Mutating a nanobody against an AraC family regulator

The target is an AraC family transcriptional regulator from Caballeronia insecticola.

Target sequence: MASFTTFTQRPSINDMRLSIFALDGVFDTGLTALLDTFATANELAALQGFDAAPVEVNLVGVRRRVRTALGFSAMVEPLSAVRQPDWVVVPARHAN

Starting nanobody, numbered sequentially along the chain: EVQLVESGGGLVQPGGSLRLSCTTSTSLGSFLYHGWYRQAPGKQRELVASINKYGRTNYADSMKGRFTISRDNARNTVFLEMNNLTTEDTAVYYCNARRRANPINLDTYWGQGTQVTVSS

All structures and binding changes described here are computed, and none is confirmed by measurement.

For the first round, nanobody mutations Tyr33→Asn + Leu106→Ile, the model predicts improved binding. In CDR1, Tyr33 lies against target Ala46 and Gly49, whereas the smaller Asn keeps the Ala46 contact and hydrogen-bonds to its backbone. In CDR3, Ile106 covers target Asn42 and Pro54 just as Leu does. The new bond may help, but other contacts also rearrange and neither mutation is tested alone. This variant becomes the parent.

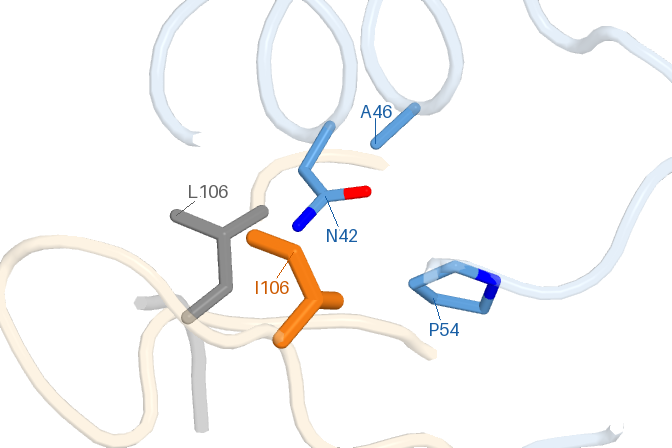
Leu106→Ile beside target Asn42, Ala46 and Pro54, with the old side chain gray, the new one orange and target residues blue. Each close-up shows one of several predicted models, with close polar atoms joined by dashes; the description keeps to bonds found in a majority of the models.

The next round examines Arg100→Tyr + Asp107→Glu in CDR3. Predicted binding is diminished. Arg100 forms a salt bridge with target Glu43, while Tyr offers it a neutral hydrogen bond. Position 107 has no lasting contact either way, so the lost charge pairing is the likelier cause. The parent stays.

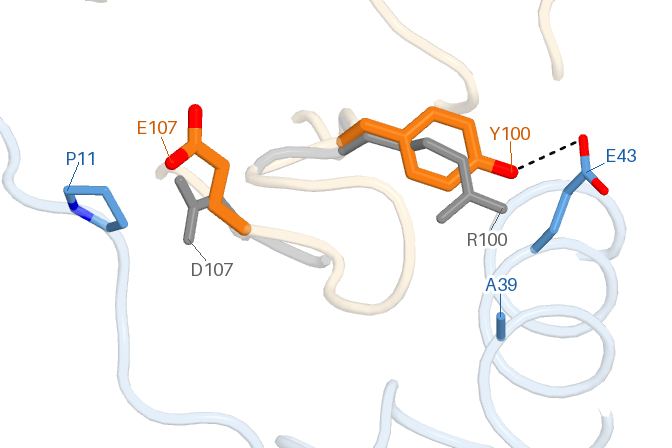
Arg100→Tyr + Asp107→Glu with target Pro11, Ala39 and Glu43.

The computed verdict on Tyr54→His + Asn105→Thr is greatly reduced binding. The variant cannot be placed on the target with confidence. In the parent, Tyr54 of CDR2 rests on target Leu47, and Asn105 of CDR3 lies along target Glu56 and Val57, hydrogen-bonding to the Val57 backbone. Disturbing either site could be responsible.

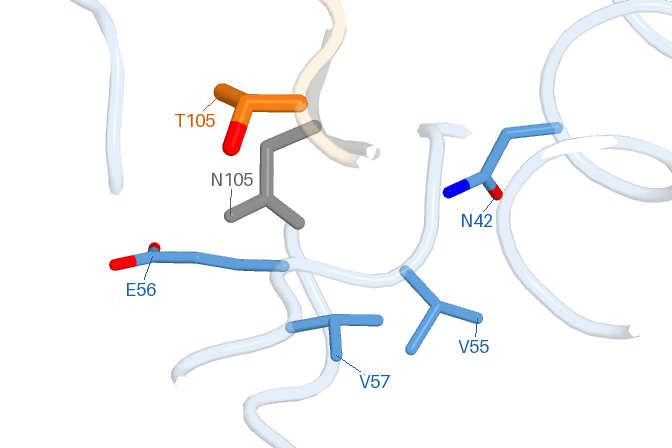
Asn105→Thr near target Asn42, Val55, Glu56 and Val57.

With Asn52→Gln + Tyr109→Leu, the interaction is predicted to be disfavoured. The longer Gln in CDR2 preserves the packing and backbone hydrogen bond that Asn makes with target Leu47, and CDR3 position 109 has no steady contact. However, the nanobody shifts, and its framework Leu47 leaves target Asp51. Accommodating the extra length may cost contacts elsewhere.

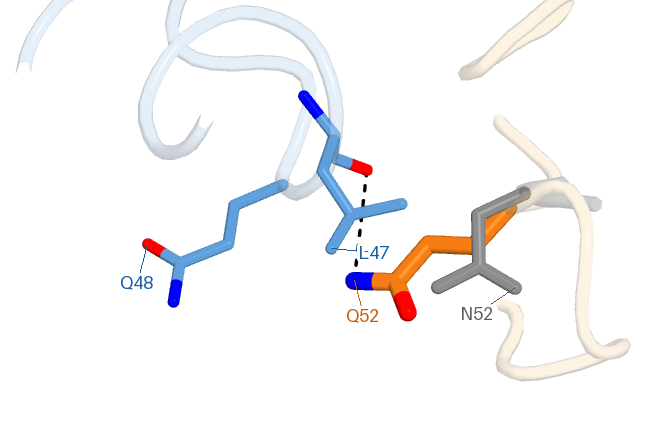
Asn52→Gln by target Leu47 and Gln48, with the old binder laid onto the new pose.

Relative to the parent, Thr108→Val makes the modelled interaction neither clearly stronger nor weaker. This CDR3 Thr only grazes target Ser12 and Pro54. Val, similar in shape but nonpolar, settles against Pro54, apparently to little effect. The mutation is not kept.

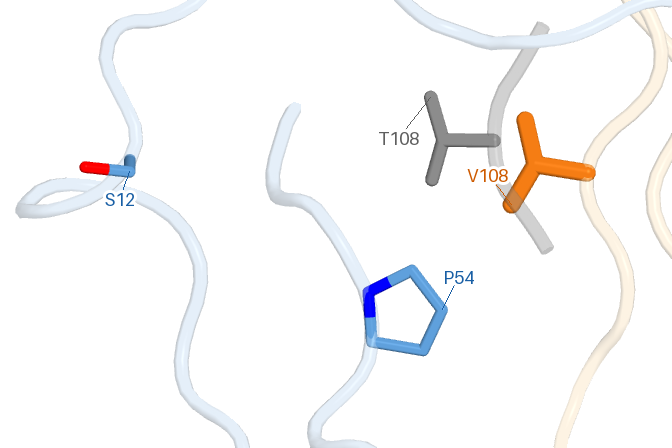
Thr108→Val with target Ser12 and Pro54.

Given Asn105→Leu, the model expects sharply diminished binding. No reliable pose emerges. Leu is close to Asn in size but lacks the amide that can hydrogen-bond to the backbone of target Val57. Because this mutation comes alone, it shows that the position matters and suggests that the target's strand needs a polar partner.

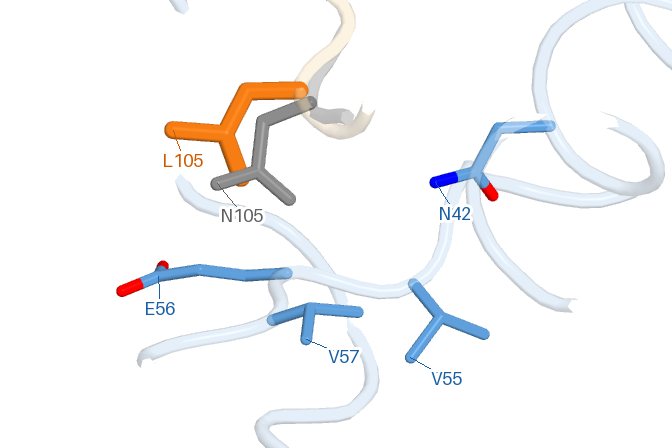
Asn105→Leu near target Asn42, Val55, Glu56 and Val57, with the variant laid onto the earlier pose.

Model output for Ser50→Asn + Arg98→Glu indicates severely impaired binding. Again the pose is uncertain. In the parent, Ser50 of CDR2 just brushes target Gly49, while Arg98 of CDR3 hydrogen-bonds to the backbone of target Ala52 and lies on Pro54. Glu is shorter, oppositely charged and unable to donate that bond, although the larger residue at 50 could also contribute.

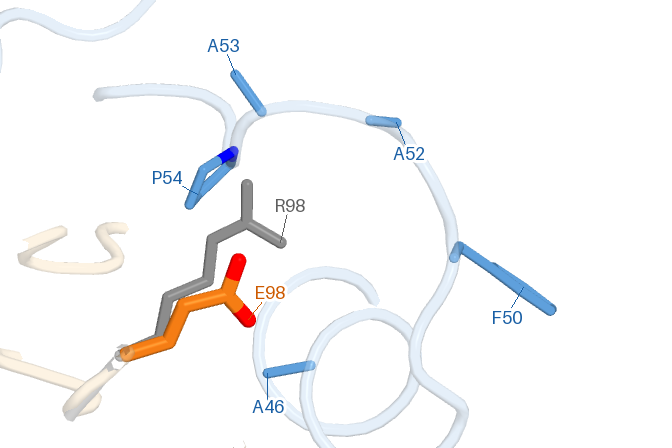
Arg98→Glu near target Ala46, Phe50, Ala52, Ala53 and Pro54, with the variant laid onto the earlier pose.

Here the mutations are Ile106→Ala + Asp107→Val. Predicted binding falls steeply. Ala loses the contacts Ile makes with target Asn42 and Pro54, and nanobody Arg98 loses its bond to target Ala52. Val107, like Asp, stays clear of the target, which points to the missing bulk at 106.

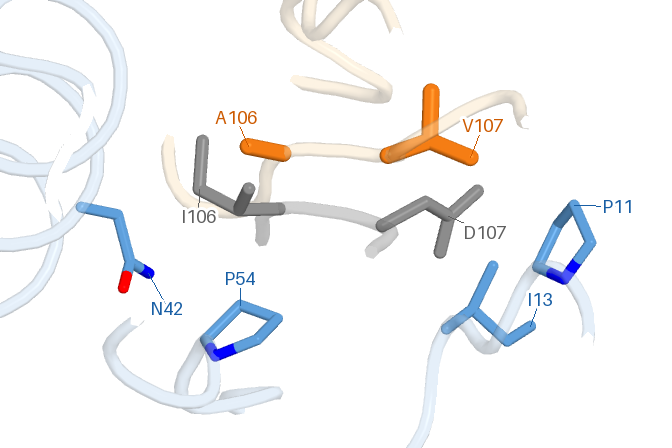
Ile106→Ala + Asp107→Val with target Pro11, Ile13, Asn42 and Pro54.

For Asn52→Tyr + Ile104→Leu, the computed verdict is much weaker binding. The model finds no dependable arrangement of the complex. The parent's Asn52 bonds to the backbone of target Leu47, and its Ile104, in CDR3, nestles among target Leu35, Ala39 and Val57. A bulky ring may crowd the first site, or Leu's different branching may fit the second poorly.

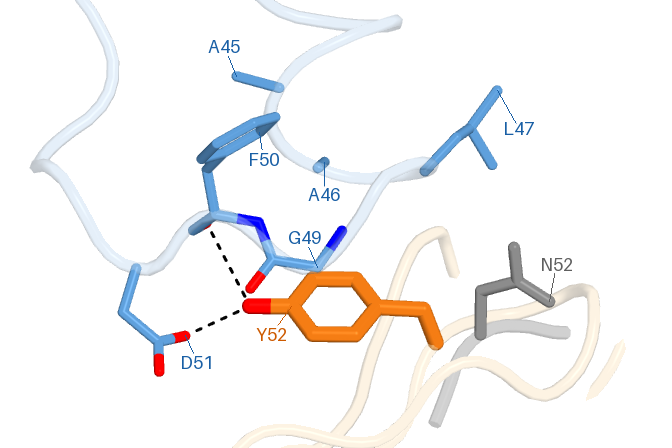
Asn52→Tyr near target Ala45, Ala46, Leu47, Gly49, Phe50 and Asp51.

Under the Leu32→Ile + Asp107→Glu variant, the predicted interaction is disfavoured. Ile32 in CDR1 touches target Ala46 and Leu47 as Leu does, and position 107 still has no stable contact. The pose moves, but the contacts do not explain the decline.

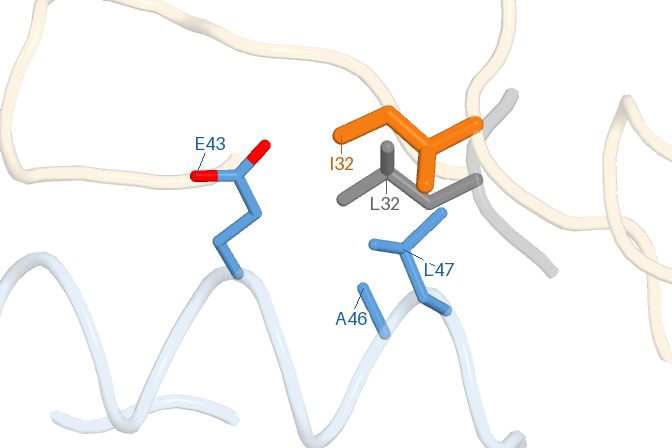
Leu32→Ile beside target Glu43, Ala46 and Leu47.

Compared with the parent, Pro103→Tyr makes the modelled interaction stronger. Pro103 in CDR3 scarcely reaches target Ala39. Tyr lies against both Ala39 and Asp36 on that helix and hydrogen-bonds to Asp36, with some movement of the nanobody. A ring tipped with a hydroxyl seems well suited to a small nonpolar residue beside an acid. This variant is the new parent.

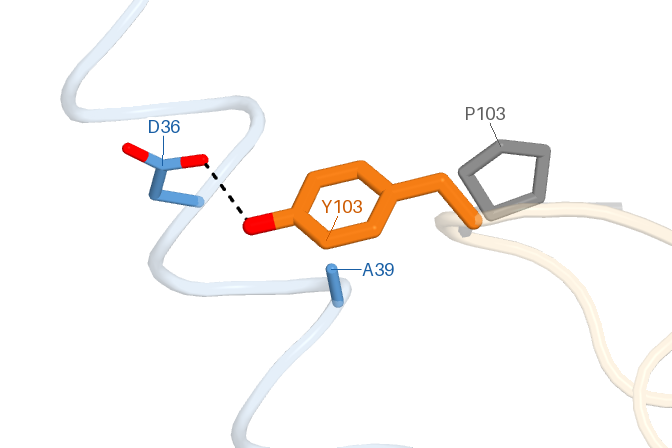
Pro103→Tyr with target Asp36 and Ala39.

Given Ser50→Arg + Asn105→Val, the model expects far poorer binding. Arg makes fuller contact with target Gly49 than Ser does, but Val loses the hydrogen bond to target Val57 and hardly touches it. As the pose shifts, the backbone of nanobody Ile104 also loses its bond to target Asn42. This fits the earlier evidence for Asn105, though Arg50 may share the blame.

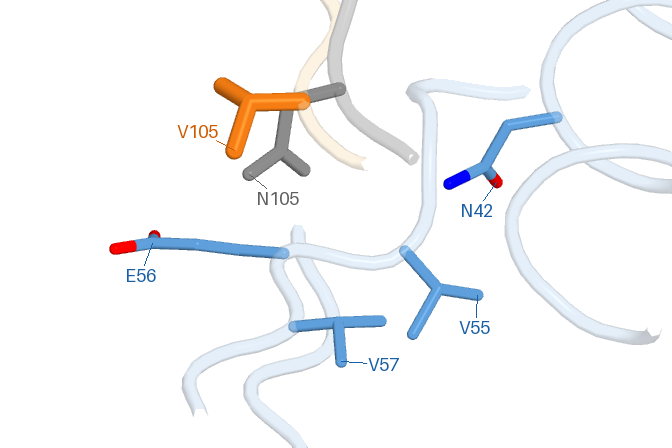
Asn105→Val near target Asn42, Val55, Glu56 and Val57.

The model's output for Leu32→Val + Arg98→Lys is impaired binding. The shorter Val only skims target Ala46 and Leu47. Lys keeps the positive charge but trades Arg's hold on target Ala52 and Pro54 for contact with Ala46. Either loss could matter, and charge alone does not reproduce Arg98's contacts.

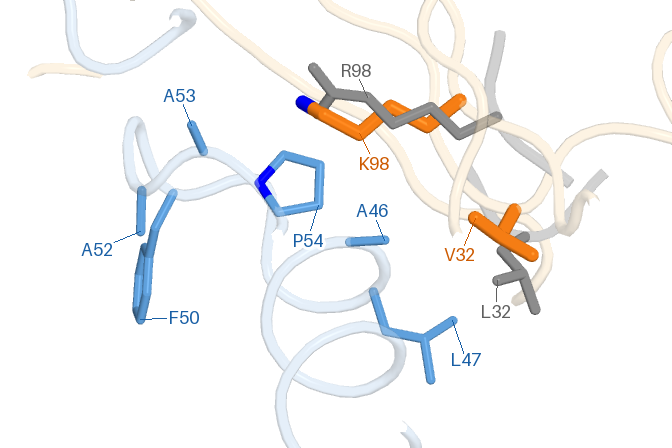
Arg98→Lys + Leu32→Val with target Ala46, Leu47, Phe50, Ala52, Ala53 and Pro54.

This round examines Leu32→Tyr + Thr108→Ser. Predicted binding is greatly diminished. Tyr retains contact with target Ala46 and Leu47 and adds a hydrogen bond to Glu43, while Ser loses Thr's faint touch on target Pro54. Yet the pose shifts, nanobody Asn33 stops packing against target Ala46, and nanobody Asn58 loses its bond to target Gly49. The larger ring may gain its own contacts at the expense of others.

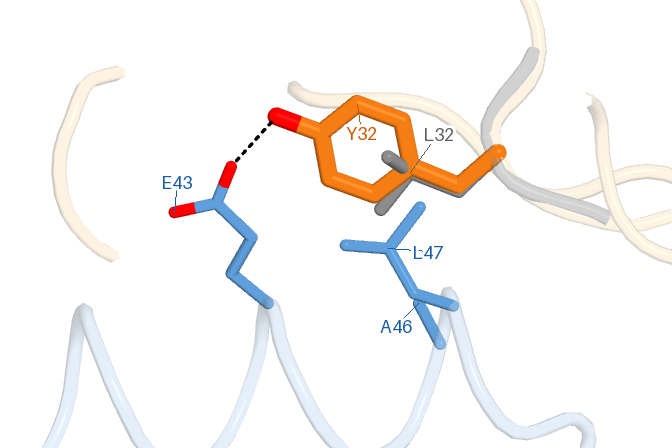
Leu32→Tyr by target Glu43, Ala46 and Leu47, with the old binder laid onto the new pose.

The computed verdict on Arg100→Asn + Ile104→Ser is reduced binding. Asn gives up the salt bridge and barely reaches target Glu43. Ser still touches target Phe38, Ala39 and Val57, but swaps packing against Leu35 for a bond to its backbone. In the shifted pose, nanobody Tyr103 also loses its bond to target Asp36. Both the lost charge and the smaller nonpolar surface are plausible costs.

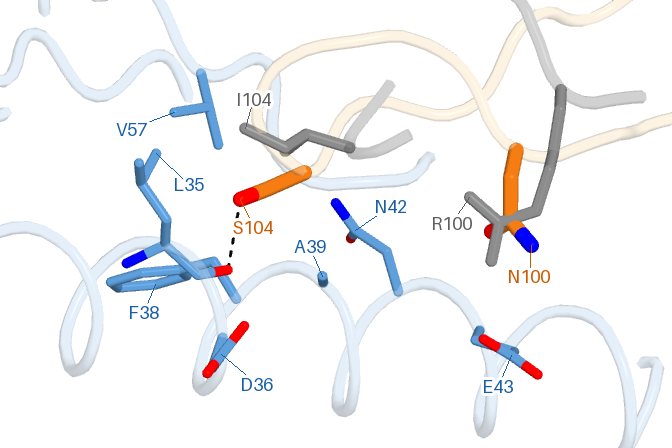
Ile104→Ser + Arg100→Asn with target Leu35, Asp36, Phe38, Ala39, Asn42, Glu43 and Val57.

With Ile106→Lys + Thr108→Ile, the model disfavours the interaction. Neither new side chain holds a steady contact, so Ile106's packing on target Asn42 and Pro54 disappears. The nanobody moves, and its Ile104 slips off target Leu35 and Ala39. As with Ala, this suggests that position 106 needs a branched nonpolar side chain.

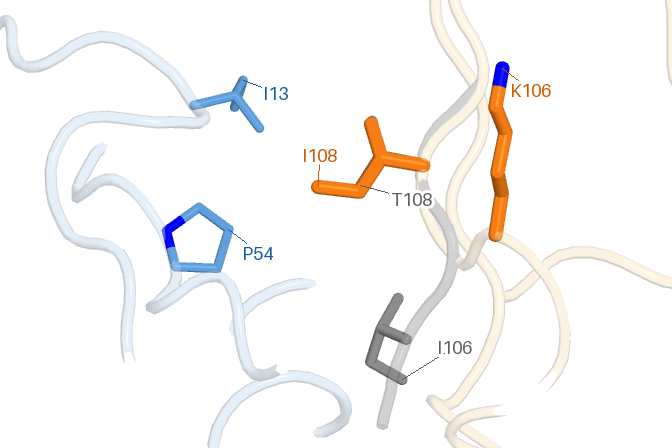
Ile106→Lys + Thr108→Ile near target Ile13 and Pro54, with the old binder laid onto the new pose.

Relative to the parent, Asn58→Phe + Ile104→Val makes the predicted interaction stronger. In CDR2, Phe exchanges Asn's hydrogen bond to the backbone of target Gly49 for packing against Gly49 and Phe50. Val104 keeps Ile's contacts with target Leu35, Phe38, Ala39 and Val57, along with the backbone bond to Asn42. The added aromatic contact may help, but the pose also shifts and the two effects cannot be separated. Both mutations are kept.

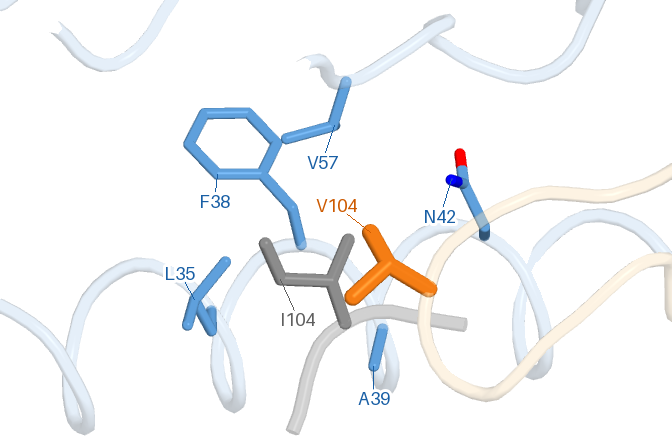
Ile104→Val among target Leu35, Phe38, Ala39, Asn42 and Val57.

The best design overall therefore carries Tyr33→Asn + Asn58→Phe + Pro103→Tyr + Ile104→Val + Leu106→Ile. Its interface is modelled with confidence, and its predicted binding is far better than that of the starting nanobody.

Final sequence: EVQLVESGGGLVQPGGSLRLSCTTSTSLGSFLNHGWYRQAPGKQRELVASINKYGRTFYADSMKGRFTISRDNARNTVFLEMNNLTTEDTAVYYCNARRRANYVNIDTYWGQGTQVTVSS

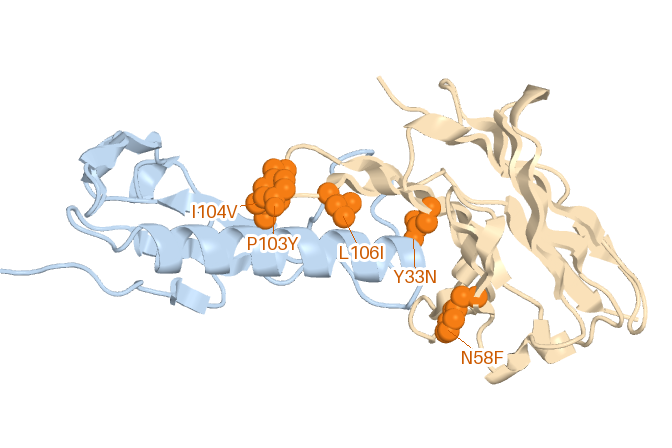
The final complex, with the target pale blue, the nanobody pale orange and side chains that differ from the start as orange spheres.

The predictions favour a binder whose CDR3 spans the target's helix and neighbouring strand. It wants Tyr103 against target Asp36 and Ala39, a compact hydrophobic Val or Ile at 104 among target Leu35, Phe38, Ala39 and Val57, the amide of Asn105 at the target Val57 backbone, and Ile or Leu at 106 over target Asn42 and Pro54. Arg98 reaches the target Ala52 backbone, and Arg100 pairs with target Glu43.

At the helix end and the following loop, the favoured design has Leu32 and Tyr54 against target Leu47, Asn33 and Asn52 bonding to the backbone of target Ala46 and Leu47 respectively, a small Ser50 at target Gly49, and an aromatic Phe58 on target Gly49 and Phe50.

The predictions argue against replacing Asn105, removing either arginine, placing a tiny or charged residue at 106, reshaping Leu32, or enlarging positions 50 and 52. Apart from Asn105, these cautions rest on paired mutations and are less certain. Nanobody positions 107 to 109 contribute little contact, and the mutations tried there bring no predicted gain.